The target is the MGS-like domain of the carbamoyl phosphate synthase large chain from Saccharolobus solfataricus.

Target sequence: NRIPNKNGIALVYGNKNLDYLKDTADNLTRFGLTVYSISELPLQDIETIDKMKAEELVRAKKVEIIVTDGYLKKFDYNIRRTAVDYNIPIILNGRLGYEVSKAFLNYDSLTFFEISEYGGGI

Starting nanobody binder, numbered sequentially along the chain: QVQLVESGGGLVQAGGSLRLSCAASGITFSKFNMAWYRQDPGKQRALVARIFHRGYTAYDDSVKGRFTISRDNAKNTVHLQMNSLKPEDTAVYYCNAYNPLDSLDYWGQGTQVTVSS

Folding the sequences together gives this model.
Amino acid sequence: NRIPNKNGIALVYGNKNLDYLKDTADNLTRFGLTVYSISELPLQDIETIDKMKAEELVRAKKVEIIVTDGYLKKFDYNIRRTAVDYNIPIILNGRLGYEVSKAFLNYDSLTFFEISEYGGGI
Amino acid sequence: QVQLVESGGGLVQAGGSLRLSCAASGITFSKFNMAWYRQDPGKQRALVARIFHRGYTAYDDSVKGRFTISRDNAKNTVHLQMNSLKPEDTAVYYCNAYNPLDSLDYWGQGTQVTVSS
Repeated sequence: NRIPNKNGIALVYGNKNLDYLKDTADNLTRFGLTVYSISELPLQDIETIDKMKAEELVRAKKVEIIVTDGYLKKFDYNIRRTAVDYNIPIILNGRLGYEVSKAFLNYDSLTFFEISEYGGGI
Repeated sequence: QVQLVESGGGLVQAGGSLRLSCAASGITFSKFNMAWYRQDPGKQRALVARIFHRGYTAYDDSVKGRFTISRDNAKNTVHLQMNSLKPEDTAVYYCNAYNPLDSLDYWGQGTQVTVSS
């Protein structure tokens, strides 16, 4: 239910629906977030960080939103679990992430952000 | 040592233009979001324009359409083109470099912009 800090971080990564993930990253950047992907799952023209650094940033509550796609199983489990534990919004579908990011650009408020929270249940 | 050195400030009549420049050293410039902030006497610094490490830009509403921020990663510089200047644009302008991964800010010493009526 938290409104993202426009100067904060977004994580966007995955192995499915890459065009949607890339467009999501671009929209979140236009919204004001600094977007990173994960080294093993790069997106075109998006800077990567390694998985351990991403987990650290999520645990430190420096990440405002996470958008991912693909069935990544144990690869990103710690990221997803930590996001749920700290109530960091996580979207597990690239198409949904794209639609949410468009809504952010069209509104002054972040109300659509809250409707995209669904926990990182494995 | 990180250094941000601003230049290009000065006195200009309303309706005129100035171009601010900021040269950065001691950082991996392409990884930093760069910004220009302004400070009025007795107030906190306020964001004027930001250019993200990927090149996207954001502007305060009061300067949209008049100011343009740009960066040159080859020369480690960021610029603020200030057109159609108004007396209310008078302030000290600061260059800022921020990398969210490290949570460290770097600031220049500031350059004065004065717009006369």

All structures and changes in binding described here are computational predictions, not laboratory measurements.

With Y98->E introduced, the predicted affinity of the binder for the target falls sharply, and the starting design remains the reference. Y98, in CDR3, only grazes the target's loop residue N7, yet the glutamate variant cannot be placed reliably on the target. So light a contact does not explain the loss, although replacing an aromatic ring with a negative charge may disturb CDR3 itself.

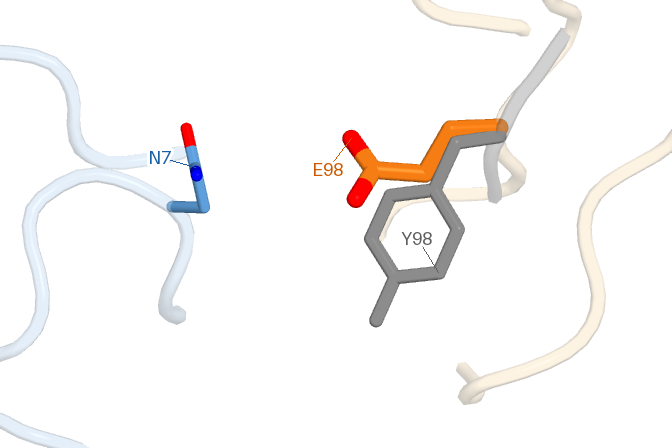
Y98->E laid onto the earlier pose near target N7, with the old side chain in gray, the new one in orange and target residues in blue. The close-ups each come from a single predicted structure, whose polar contacts are dashed; the description keeps to bonds found in a majority of the models.

In the A58->L variant, the binder is predicted to bind more tightly, and this becomes the reference. The CDR2 alanine has no stable contact, whereas leucine just reaches target R30 and G32. The pose also shifts, costing the binder's R54 its salt bridge to target D26 and its Y56 the packing against that residue. These contacts do not readily account for the gain.

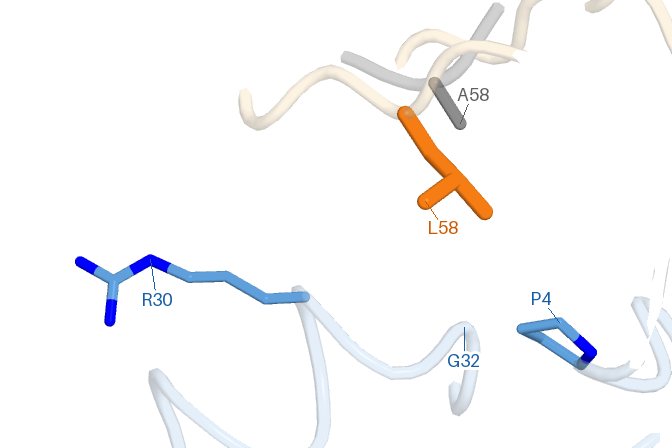
A58->L with target P4, R30 and G32.

Comparing S103->H with the reference, predicted binding strongly favors the reference. This CDR3 serine hydrogen-bonds to the target's loop residue K62, and with histidine no dependable pose emerges. A small hydroxyl may fit beside the lysine where a bulkier ring cannot.

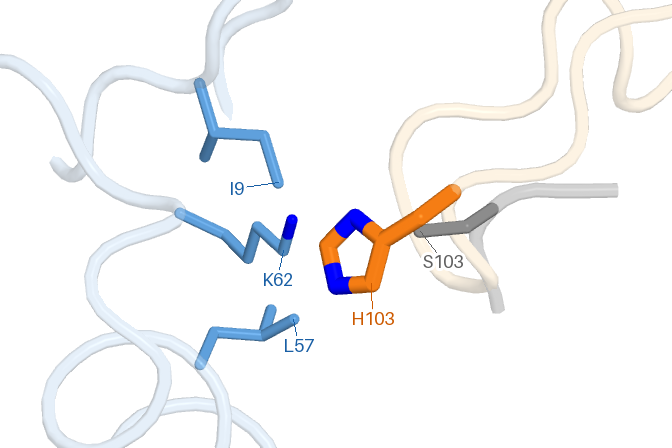
S103->H with target I9, L57 and K62.

With R54->F introduced, predicted affinity drops steeply. In the reference, this CDR2 arginine packs against target E47, in a loop that also carries the acidic D45. The phenylalanine variant has no well-defined binding mode, suggesting that a rigid, nonpolar ring is a poor substitute for a flexible cation here.

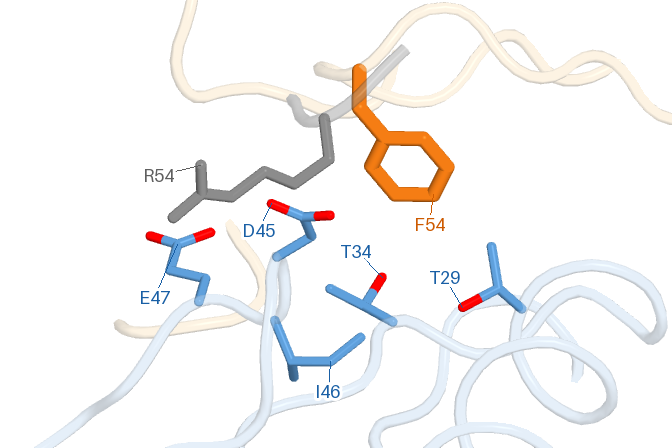
R54->F with target T29, T34, D45, I46 and E47.

Once L101->W is made, the binder is expected to bind far more loosely. L101, in CDR3, rests on a hydrophobic patch formed by the target's strand residue Y36 and loop residue I49. Tryptophan is also hydrophobic but leaves the pose uncertain, perhaps because it is too large for the space.

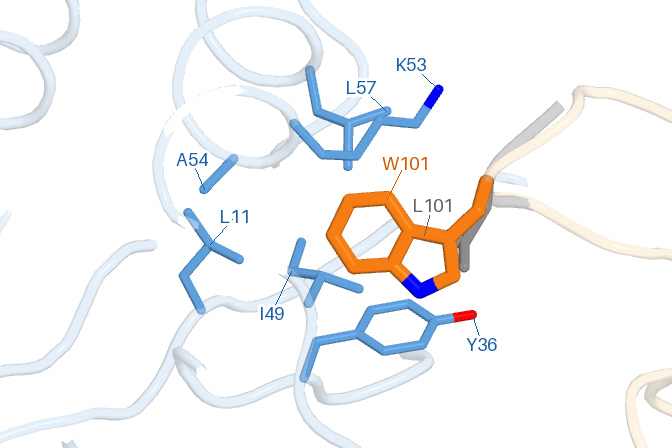
L101->W laid onto the earlier pose, with target L11, Y36, I49, K53, A54 and L57.

Between N33->F and the reference, the reference has a large advantage in predicted binding. N33, in CDR1, hydrogen-bonds to T34 on a target strand. A phenylalanine side chain cannot make that bond and needs more room, either of which could explain why no convincing complex is obtained.

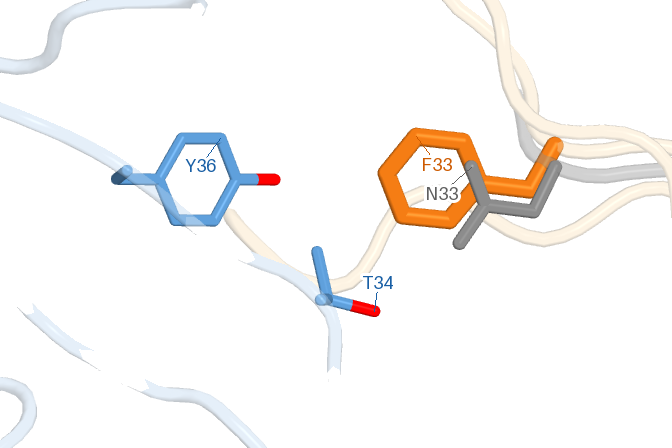
N33->F with target T34 and Y36.

With R54->K introduced, the computed affinity falls. Lysine keeps the positive charge and packs against target E47 just as arginine does, so the contacts do not explain the difference. Lysine is nevertheless less damaging than phenylalanine, which suggests that charge helps and that arginine's broad guanidinium group adds something further.

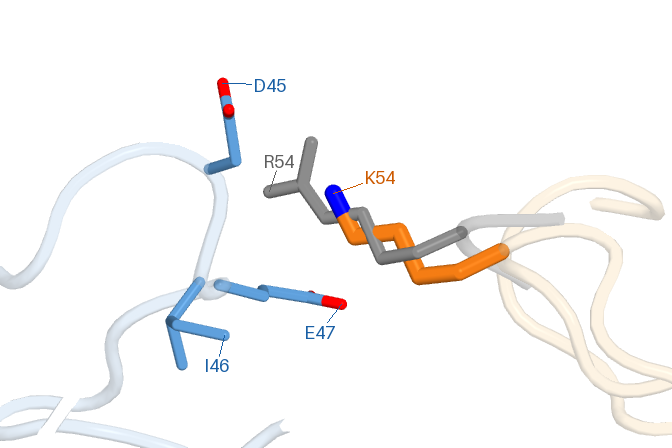
R54->K with target D45, I46 and E47.

In the Y98->F/P100->T variant, the binder is predicted to bind much more weakly. In the reference CDR3, Y98 lies against target K6 and N7, and P100 against the target's strand residues I9 and T34. The variant has no trustworthy pose. Losing proline's rigid, nonpolar ring is a plausible cause, but this variant cannot separate the two changes.

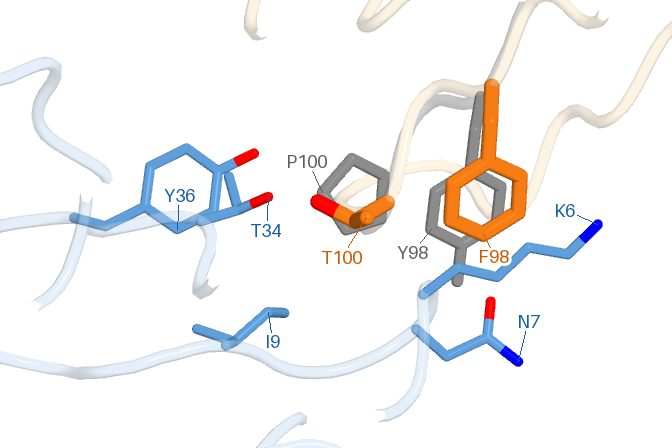
Y98->F/P100->T with target K6, N7, I9, T34 and Y36.

Set against the reference, F52->M/D102->Y has a large advantage in predicted binding and replaces it. In CDR2, methionine keeps phenylalanine's packing on target T29 and G32 but gives up T34. In CDR3, D102 has no stable contact, whereas tyrosine packs against the target's helical K53, which the binder's L101 now reaches too. The binder's R54 and Y56 recover their salt bridge and packing with target D26, while its H53 loses a hydrogen bond to target E47.

An aromatic ring can lie along a lysine's aliphatic stem, and a flexible methionine may let CDR2 settle against the target helix. Neither change is tested alone, so the gain belongs to the pair.

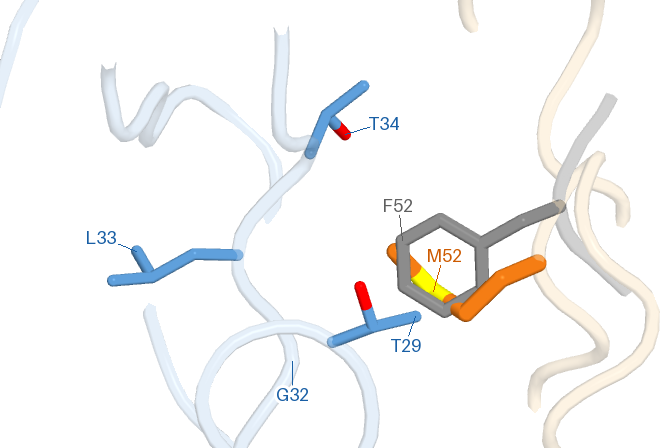
F52->M with target T29, G32, L33 and T34.

With L101->Y introduced, predicted affinity declines. Leucine packs on target Y36, I49 and K53; tyrosine keeps the latter two and makes backbone hydrogen bonds to Y36 and K53, but no longer packs on Y36. The binder's H53 regains its bond to target E47, while its M52 lifts away from target T29 and G32. As with tryptophan, an aromatic side chain seems to fit this patch less well than leucine.

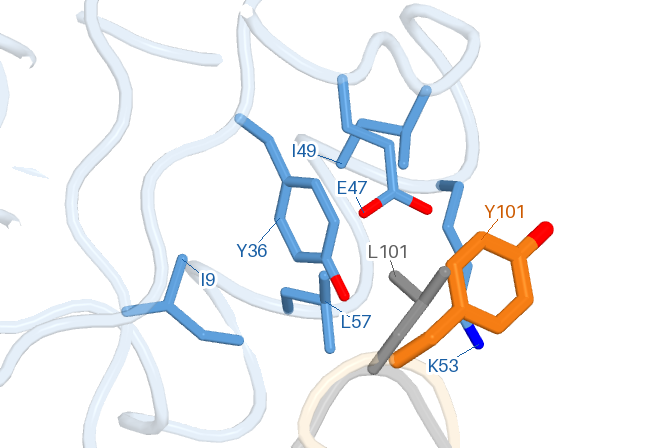
L101->Y with target I9, Y36, E47, I49, K53 and L57.

Once Y56->T/Y98->F is made, the binder is predicted to bind about as before, and the reference is kept. At CDR2 position 56, threonine retains packing on the target's helical T29 and R30 but loses tyrosine's hydrogen bond and packing with D26. F98 still rests on target N7, without the hydrogen bond to it or the packing on K6.

Elsewhere, the binder's R54 loses its salt bridge to target D26, while its R50 and H53 gain hydrogen bonds to the target's K6 backbone and E47, possibly in compensation. That F98 is tolerated here points toward P100->T as the cause of the earlier loss, although the background differs.

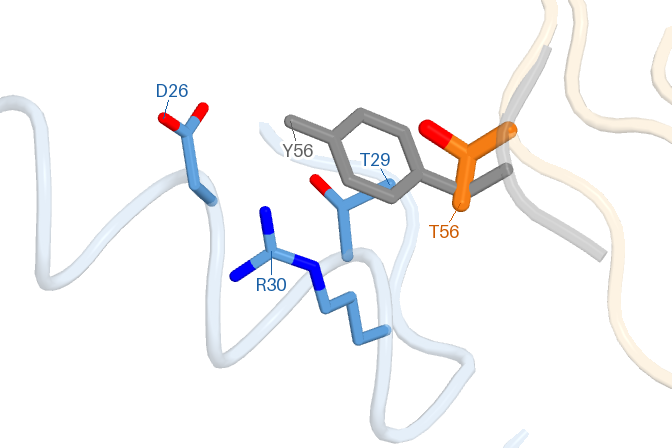
Y56->T with target D26, T29 and R30.

Comparing P100->F/S103->H with the reference, predicted binding heavily favors the reference. The changes replace the proline lying on target I9 and T34 and the serine bonded to target K62, and the resulting pose is unreliable. S103->H alone has already had this effect, so little can be concluded about phenylalanine at 100.

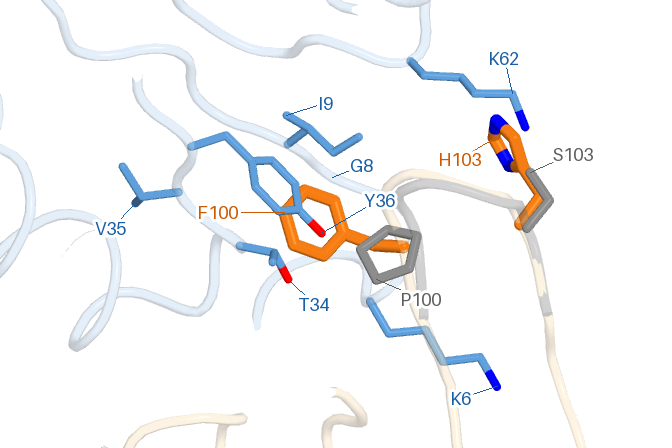
P100->F/S103->H laid onto the earlier pose, with target K6, G8, I9, T34, V35, Y36 and K62.

With N33->G/M52->Y introduced, the modelled affinity falls markedly, and no credible pose is found. Glycine removes the side chain that bonds to target T34, while tyrosine puts a large, polar-tipped ring where methionine meets target T29 and G32. Either could be responsible, though both variants lacking the binder's N33 fare badly.

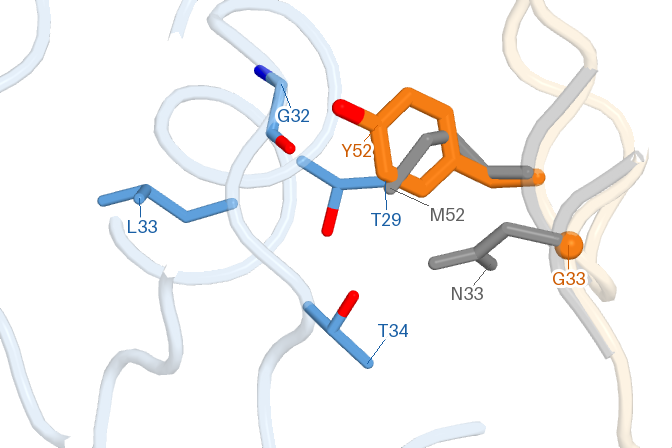
N33->G/M52->Y laid onto the earlier pose, with target T29, G32, L33 and T34.

In the Y56->M variant, the binder is expected to bind much as before, so the reference stands. Methionine covers target D26, T29 and R30 as tyrosine does, but without the hydrogen bond to D26. The binder's H53 gains a bond to target E47, and its M52 loses contact with target G32. Together with the threonine variant, this suggests that packing on the helix matters more at 56 than tyrosine's hydroxyl.

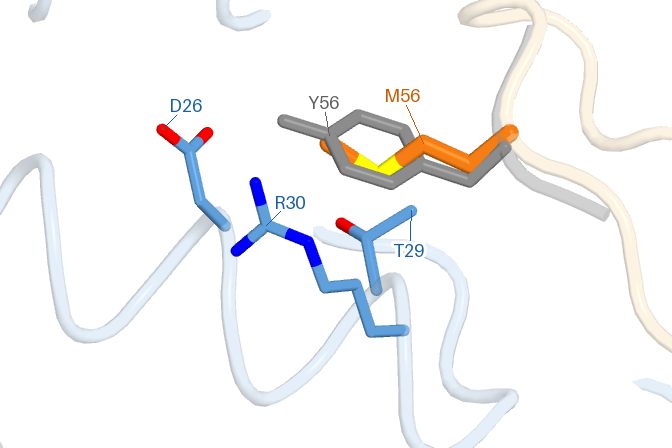
Y56->M with target D26, T29 and R30.

Between R50->S and the reference, the predicted advantage in binding lies with the reference. R50, in CDR2, hydrogen-bonds to the backbone of target P4 and packs against K6. Serine makes no lasting contact, presumably because it is too short to reach this N-terminal segment.

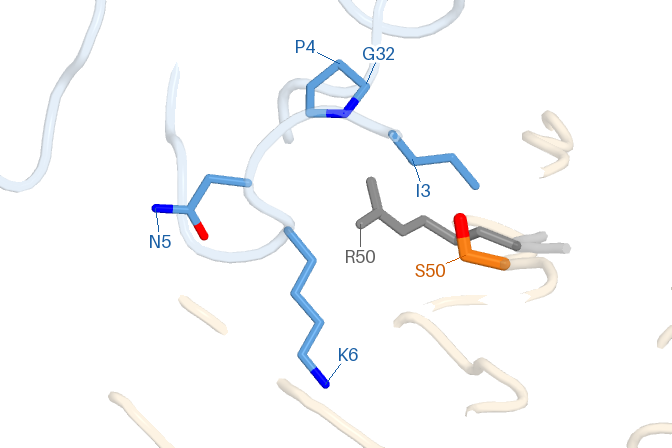
R50->S with target I3, P4, N5, K6 and G32.

With R54->T/N99->D introduced, predicted affinity drops substantially. In the current reference, the binder's R54 forms a salt bridge with target D26, hydrogen-bonds to T29 and the D45 backbone, and packs on T29 and I46, despite the like charge of K22 nearby. Threonine keeps none of this. In CDR3, N99 only brushes target Y36, and aspartate has no stable contact.

The binder's Y56 also loses its hold on target D26, and its M52 leaves target T29; hydrogen bonds gained by its H53 and L101 evidently do not compensate. Removing the arginine is the likelier cause, given the other variants at 54, but D99 may contribute.

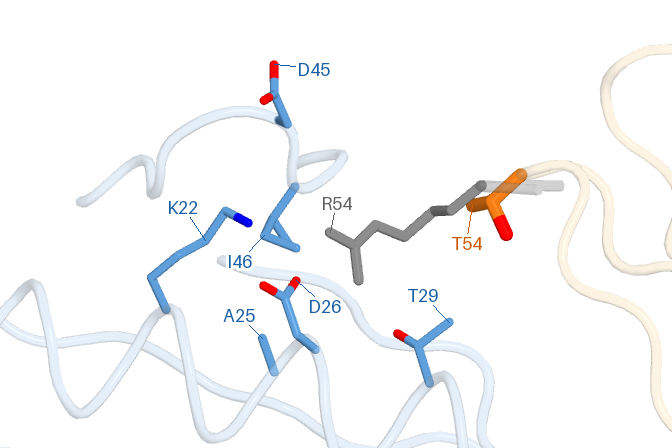
R54->T with target K22, A25, D26, T29, D45 and I46.

Once H53->Q is made, the binder is predicted to bind more tightly, and the variant becomes the reference. The CDR2 histidine lightly touches target T34 and E47, and glutamine is just as lightly engaged with T34 and V35. The neighboring binder residue R54, however, gains a hydrogen bond to the backbone of target A25. The benefit may therefore be indirect, with flexible glutamine letting the arginine seat better.

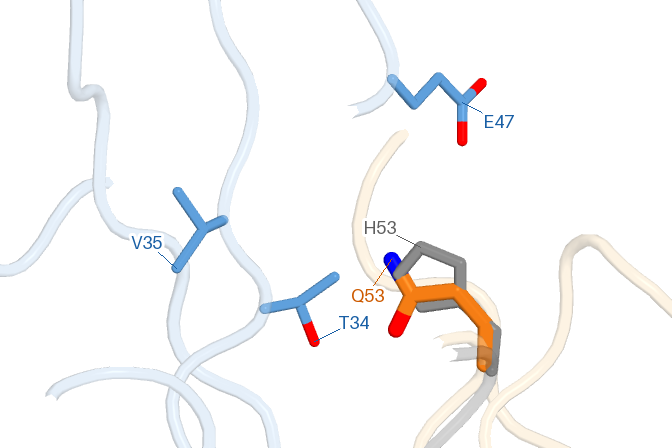
H53->Q with target T34, V35 and E47.

Set against the reference, K31->S/L101->I is at a large disadvantage in predicted binding. K31, in CDR1, packs against target E47 and forms a salt bridge with it, whereas serine offers only a hydrogen bond. I101 keeps leucine's contacts with target Y36, I49 and K53 and adds L57. The binder gains some packing elsewhere, but its R50 loses a hydrogen bond to the target's G32 backbone. The lost charge pair is a plausible cause, although an effect of isoleucine's branched shape cannot be excluded.

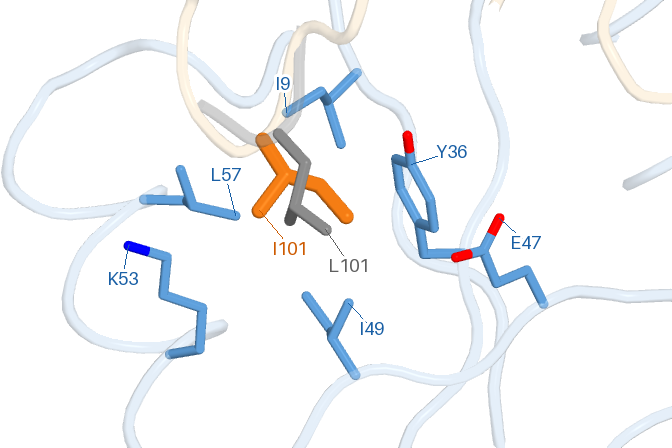
L101->I with target I9, Y36, E47, I49, K53 and L57.

With N96->D introduced, predicted affinity holds roughly steady, and the change is not carried forward. N96, at the base of CDR3, has no stable contact, while aspartate forms a salt bridge with target K6. The binder's L47 and L58 gain packing on target I3, its R50 switches from the target's G32 backbone to that of P4, and its Y56 loses the hydrogen bond to target D26. The gains and losses may simply cancel.

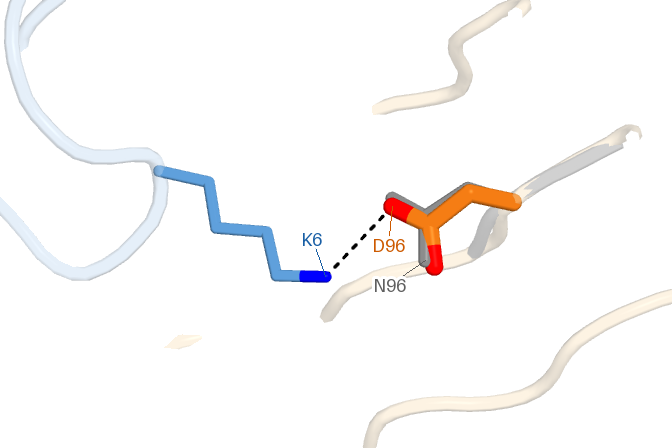
N96->D with target K6.

The best design overall carries F52->M/H53->Q/A58->L/D102->Y. It has a confidently modelled interface and is predicted to bind far more strongly than the starting nanobody.

Final sequence: QVQLVESGGGLVQAGGSLRLSCAASGITFSKFNMAWYRQDPGKQRALVARIMQRGYTLYDDSVKGRFTISRDNAKNTVHLQMNSLKPEDTAVYYCNAYNPLYSLDYWGQGTQVTVSS

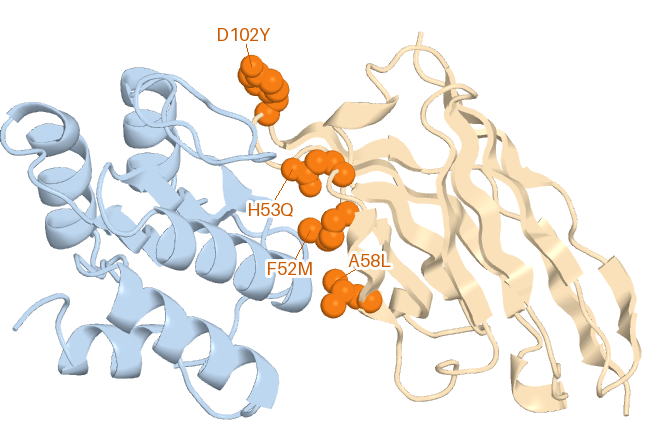
The final complex, with the target in pale blue, the binder in pale orange and the side chains that differ from the start as orange spheres.

For this target, the predictions favor a binder that engages the helix bearing D26 and T29 through CDR2, and the strand residues I9, T34 and Y36 through CDR3. Binder position 54 prefers arginine, which spans target D26, T29 and the D45 backbone, and position 50 benefits from arginine's reach to the target backbone. Position 101 favors leucine on target Y36, I49 and K53. Small polar side chains suit 33 and 103, where asparagine and serine bond to target T34 and K62. Proline at 100 and lysine at 31, the latter paired with target E47, appear worth keeping, although each is changed only in combination.

The predictions also favor methionine at binder position 52 together with tyrosine at 102, and glutamine at 53 and leucine at 58 despite their light contacts. Position 56 seems permissive provided it packs on the helix, and 98 accepts either tyrosine or phenylalanine. They disfavor aromatic rings at 33, 54, 101 and 103, glutamate at 98, and shortening either arginine. An added salt bridge or a longer list of contacts does not by itself improve predicted binding.